Designing an antibody against PTS sugar transporter subunit IIB

Our target was subunit IIB of a phosphotransferase system (PTS) sugar transporter from Thermoactinomyces. The site spanned helices, strands and loops, mixing acidic and basic side chains with prolines and leucines.

Target sequence: MKVLIVCAGGMSSAIVLKAIQLEAEKQGLPLTLKAIGAHELENELPDYDMALVAPQIRHRFVSLSDIGKKLNKKVQLIPSTGYTPMGAPSVIEMIKKELS

The binder was an antibody Fv, with its heavy chain (HC) and light chain (LC) each numbered sequentially.

Starting design: VH: QVQLVQSGAEVKKPGSSVKVSCKAFGGTFSNLVISWVRQAPGQGLEWMGRILLSTGATNYAQKFQGRVTLIADKSTNTAYMELSSLRSEDTAVYYCAGRLSRRGSPNQHIWGQGTMVTVSS VL: DIQMTQSPSSLSASVGDRVTITCRASQGVDLDLAWYQQKPEKAPKSLIYAARYLHSGVPSRFSGSGSGTDFTLTISSLQPEDFATYYCQQNFFRPYTFGGGTKVEIK

All structures and binding effects here were computed, and it would take experiments to confirm them.

In the starting model, HC Arg50, HC Arg99 and LC Arg94 met an acidic patch formed by target Glu44, Asp47 and Asp49. Elsewhere, LC Asp32 paired with target Lys2, while LC Tyr49 and LC Tyr53 rested against target Pro30.

1. The first round changed LC leucine 31 to asparagine and LC asparagine 91 to tryptophan, which was predicted to impair binding severely. LC residue 31 traded its contact with target Gln21 for Pro30, and LC residue 91, previously at the fringe, made a backbone hydrogen bond to target Lys2. The antibody shifted, and despite some new contacts, HC Arg50 and Thr55 lost their packing. The bulky tryptophan may have forced that move, but neither substitution was tested alone.

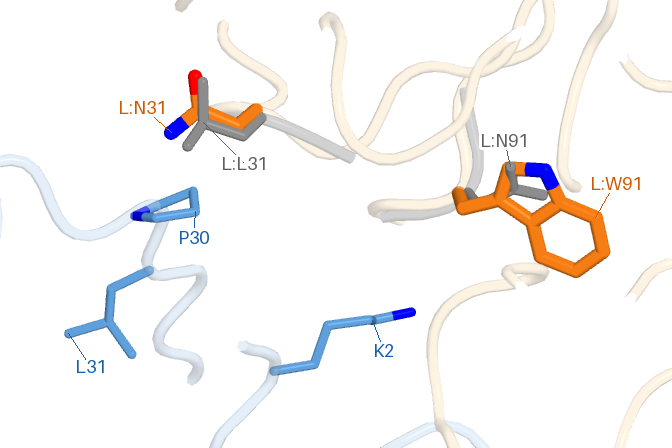
LC leucine 31 to asparagine and asparagine 91 to tryptophan near target Lys2, Pro30 and Leu31, with the old binder overlaid on the new pose (old side chains gray, new orange, target blue). The close-ups each come from a single predicted structure, whose polar contacts are dashed; the description keeps to bonds found in a majority of the models.

2. Changing HC arginine 50 to lysine and LC tyrosine 96 to phenylalanine was predicted to be highly damaging. Lysine kept the salt bridge to target Asp47 but lost the hydrogen bond to the target's Asn43 backbone and the packing against Pro46. Phenylalanine, lacking a hydroxyl, could not hydrogen bond to Asp47. Preserving the charge and the ring was apparently not enough here.

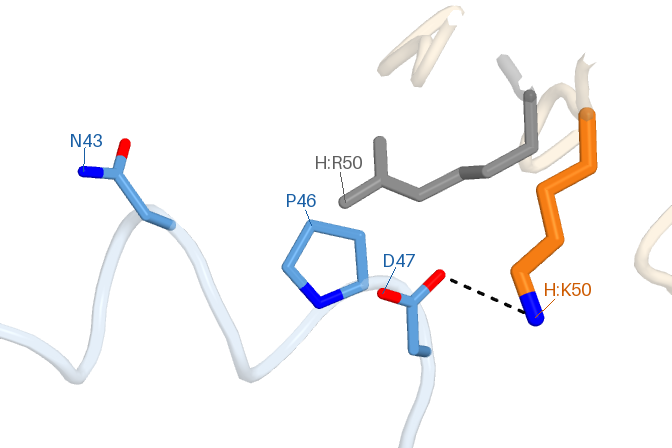
HC arginine 50 to lysine beside target Asn43, Pro46 and Asp47.

3. Next came LC tyrosine 53 to lysine, predicted to impair binding greatly. The tyrosine had lain against target Gly28 and Pro30 and hydrogen bonded to the Leu29 backbone. The variant could not be placed reliably, but a flexible, charged chain was plausibly a poor replacement for a flat ring on this loop.

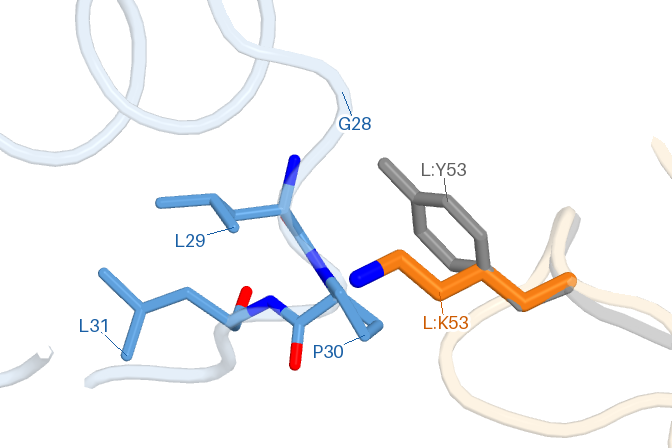
LC tyrosine 53 to lysine, overlaid on the earlier pose beside target Gly28, Leu29, Pro30 and Leu31.

4. Taking HC arginine 99 to glycine was predicted to be very damaging. This CDR-H3 arginine had formed a salt bridge with target Asp49, hydrogen bonded to the Asp47 backbone and leaned on Lys2. No dependable pose emerged without it, suggesting that those contacts outweighed any repulsion from nearby target Lys73.

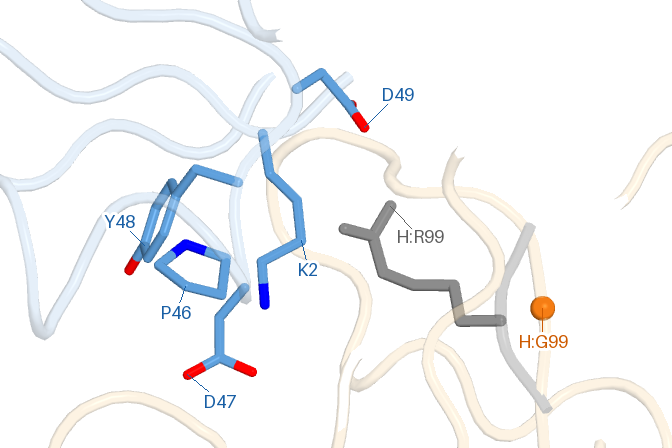
HC arginine 99 to glycine, overlaid on the earlier pose near target Lys2 and Pro46 through Asp49.

5. This round paired HC leucine 52 to isoleucine with LC leucine 31 to valine, and was predicted to impair binding. Isoleucine still touched target Pro46, while the shorter valine only grazed target Gln21. New polar contacts appeared elsewhere, but HC Arg50 and Thr55 lost their packing, which may have cost more.

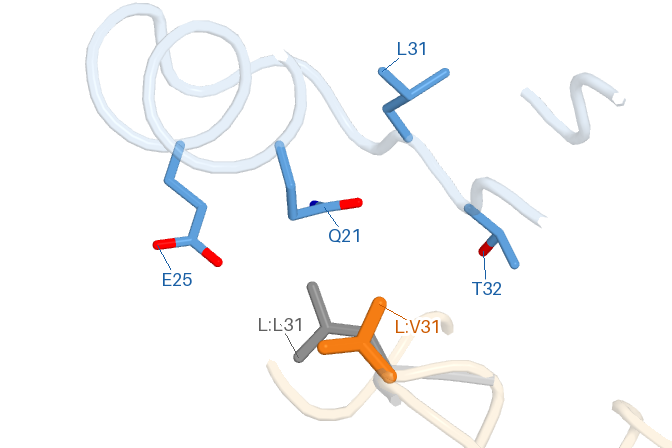
LC leucine 31 to valine near target Gln21, Glu25, Leu31 and Thr32.

6. For LC phenylalanine 92 to histidine, the prediction was a large impairment. Histidine kept both the backbone hydrogen bond and the packing with target Lys34, so the local contacts did not explain the result. The salt bridge between LC Asp32 and target Lys2 disappeared, pointing to a possible indirect effect.

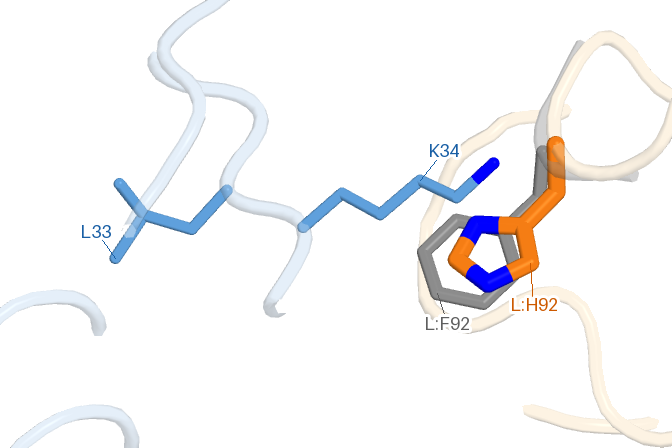
LC phenylalanine 92 to histidine beside target Leu33 and Lys34.

7. Together, HC glycine 104 to leucine and LC tyrosine 53 to aspartate were predicted to be severely damaging. The glycine had only brushed target Met1 and Leu99, whereas the tyrosine had covered the target's Pro30 loop. With no trustworthy pose, losing the ring and crowding CDR-H3 both remained possible causes.

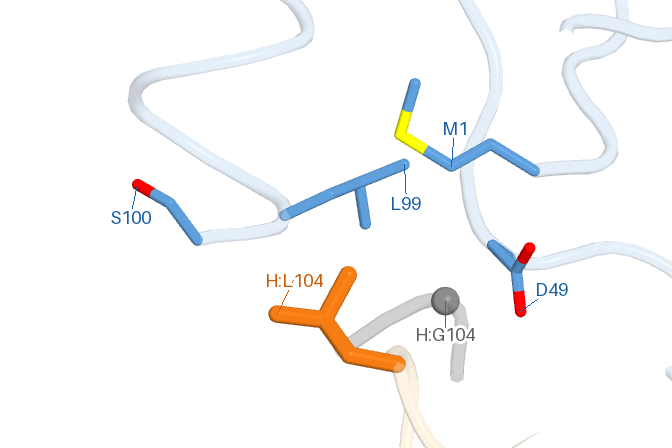
HC glycine 104 to leucine near target Met1, Asp49, Leu99 and Ser100.

8. On its own, LC leucine 31 to valine was predicted to be tolerated, leaving binding about the same. Packing against target Gln21 faded to a light touch, so that contact seemed dispensable. This suggested that the loss in round 5 came from HC Ile52 or from the combination. The starting sequence remained the best design so far.

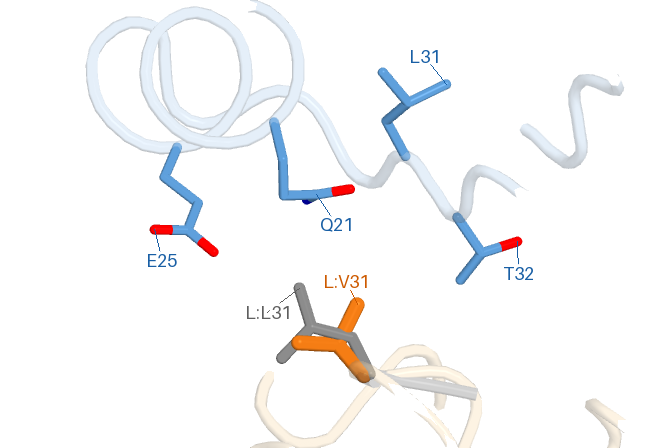
LC leucine 31 to valine, with target Gln21, Glu25, Leu31 and Thr32.

9. Changing HC alanine 57 to isoleucine and LC tyrosine 96 to arginine was predicted to be damaging. Isoleucine reached target Leu71, and arginine replaced the tyrosine's hydrogen bond to target Asp47 with a salt bridge. However, the new positive charge sat near target Lys2, and LC Arg94 lost its own bridge to Asp47. The added arginine may have competed for a partner that was already well served.

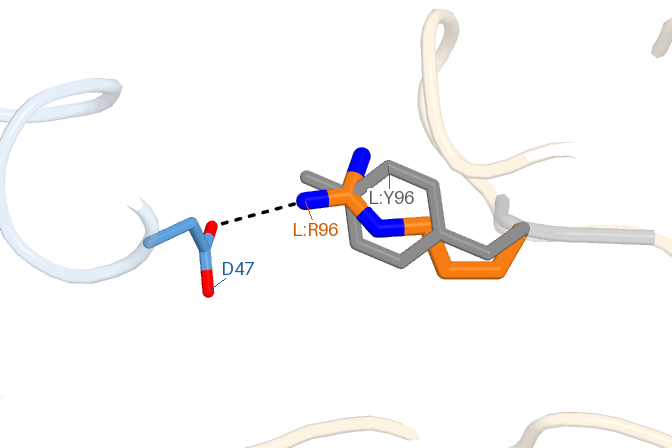
LC tyrosine 96 to arginine beside target Asp47.

10. The next pair, HC serine 54 to tyrosine and HC serine 105 to phenylalanine, was predicted to improve binding. Neither position held a consistent target contact before or after, and the only gain was LC Phe93 settling against target Lys34. The contacts therefore offered little explanation, and neither substitution could be credited alone. Both were carried forward in the best design so far.

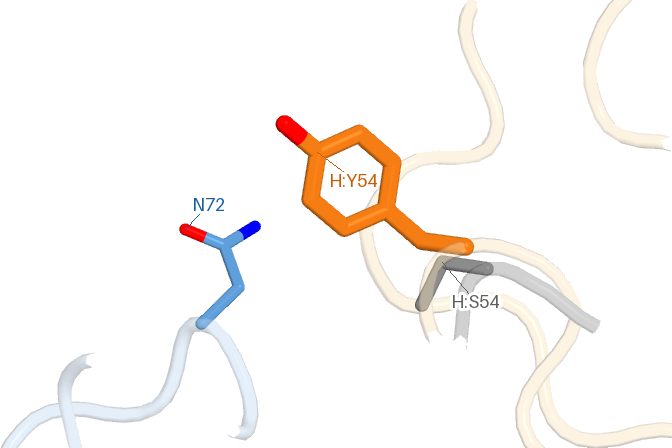
HC serine 54 to tyrosine near target Asn72.

11. On that background, LC tyrosine 53 to tryptophan was predicted to be advantageous. The tyrosine had by then been resting only on target Pro30, whereas tryptophan spread across Gly28, Leu29 and Pro30. A broader aromatic face probably covered the loop better, consistent with the poor showing of designs carrying lysine or aspartate here. The tryptophan joined the best design so far.

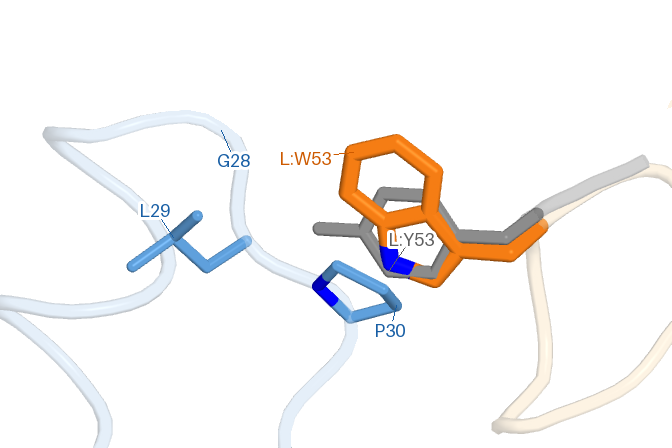
LC tyrosine 53 to tryptophan beside target Gly28, Leu29 and Pro30.

12. Combining HC alanine 57 to isoleucine with HC serine 101 to leucine was predicted to impair binding. Isoleucine touched target Pro46 as alanine had, and leucine, like serine, only skimmed the surface. Despite gains elsewhere, HC Arg50 lost its packing and its hydrogen bond to target Asn43, perhaps displaced by the added bulk.

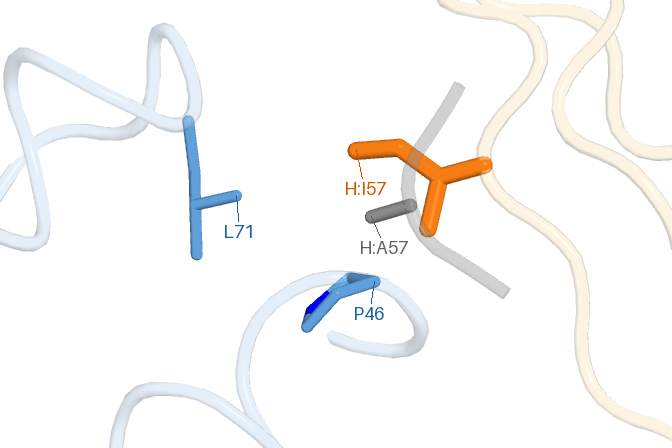
HC alanine 57 to isoleucine near target Pro46 and Leu71.

13. The substitution of HC arginine 103 to tyrosine was predicted to be damaging. Arginine had hydrogen bonded to the backbone of target Lys97 and Ser100, while tyrosine found no lasting contact. A long, positive hydrogen bond donor probably suited the target's C-terminal end better than a rigid ring.

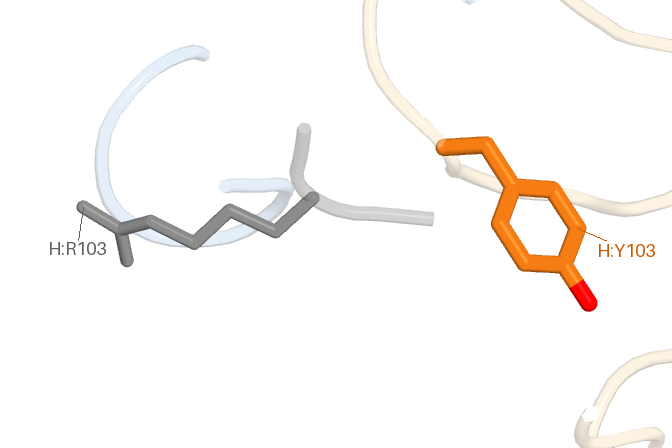
HC arginine 103 to tyrosine, with the old binder overlaid on the new pose and no target residue near enough to draw.

14. HC arginine 99 to glycine returned, now in the best design so far, and was again predicted to impair binding sharply. The salt bridge to target Asp49 and the packing against Lys2 vanished, and HC Arg50 and Arg103 lost hydrogen bonds to target Asn43 and Lys97, respectively. HC Arg99 thus seemed to steady the wider interface too.

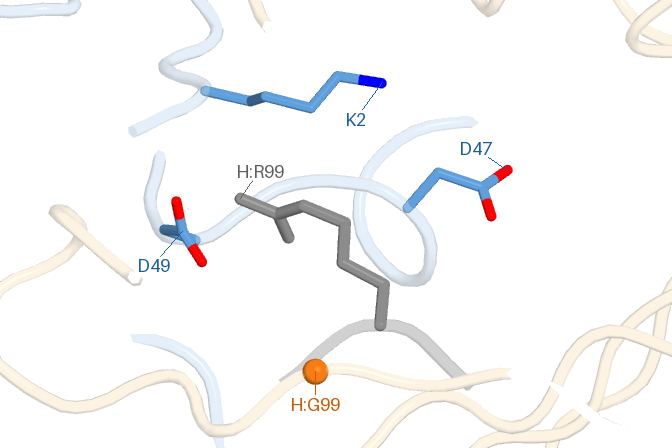
HC arginine 99 to glycine near target Lys2, Asp47 and Asp49.

15. Changing LC arginine 94 to phenylalanine was predicted to be highly damaging. Arginine had formed salt bridges with target Glu44 and Asp47, which an uncharged ring could not supply. That loss was the likely cause, although the variant gave no reliable pose to inspect.

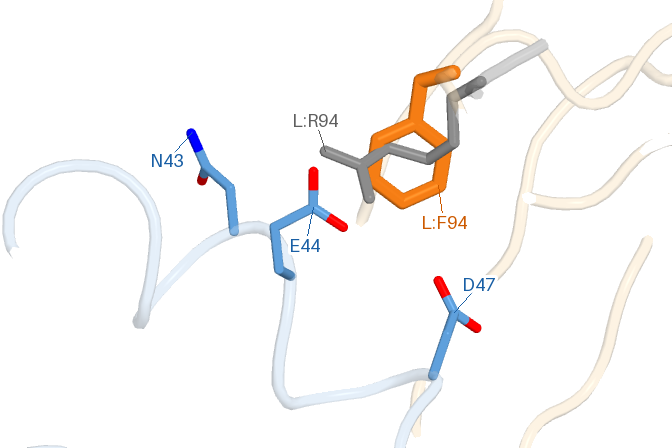
LC arginine 94 to phenylalanine near target Asn43, Glu44 and Asp47.

The best design overall came from round 11 and carried HC serine 54 to tyrosine, HC serine 105 to phenylalanine and LC tyrosine 53 to tryptophan. It was predicted to bind better than the start. In its confidently modelled interface, HC Tyr54 did rest against target Asn72.

Final design: VH: QVQLVQSGAEVKKPGSSVKVSCKAFGGTFSNLVISWVRQAPGQGLEWMGRILLYTGATNYAQKFQGRVTLIADKSTNTAYMELSSLRSEDTAVYYCAGRLSRRGFPNQHIWGQGTMVTVSS VL: DIQMTQSPSSLSASVGDRVTITCRASQGVDLDLAWYQQKPEKAPKSLIYAARWLHSGVPSRFSGSGSGTDFTLTISSLQPEDFATYYCQQNFFRPYTFGGGTKVEIK

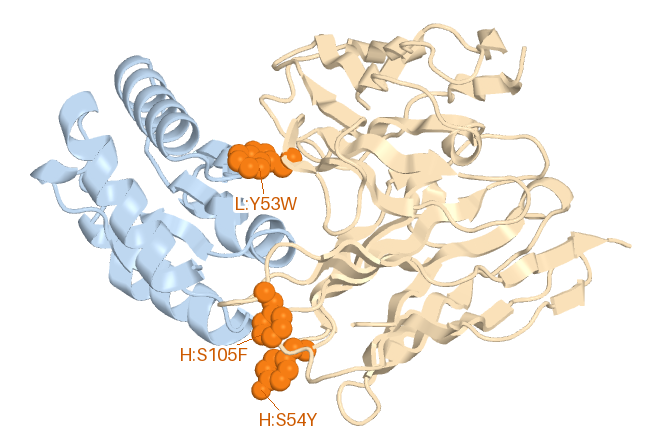
The whole final complex, with the target pale blue, the binder pale orange and side chains that differ from the start as orange spheres.

So what did this target want from a binder? The predictions favored arginines at HC 50, HC 99 and LC 94 against the acidic patch, supported by the hydroxyl of LC Tyr96, and another arginine at HC 103 for the target's C-terminal backbone. They favored a broad aromatic at LC 53, preferably tryptophan, over the target's Pro30 loop, with LC Phe92 against target Lys34 and LC Asp32 paired with target Lys2. HC Tyr54 and Phe105 were favored as a pair, while LC 31 accepted leucine or valine. The predictions argued against removing those arginines, putting a charge at LC 53 or placing histidine at LC 92. Less certainly, since the evidence came from paired substitutions, they also discouraged extra positive charge at LC 96 and added bulk at LC 91 or HC 57.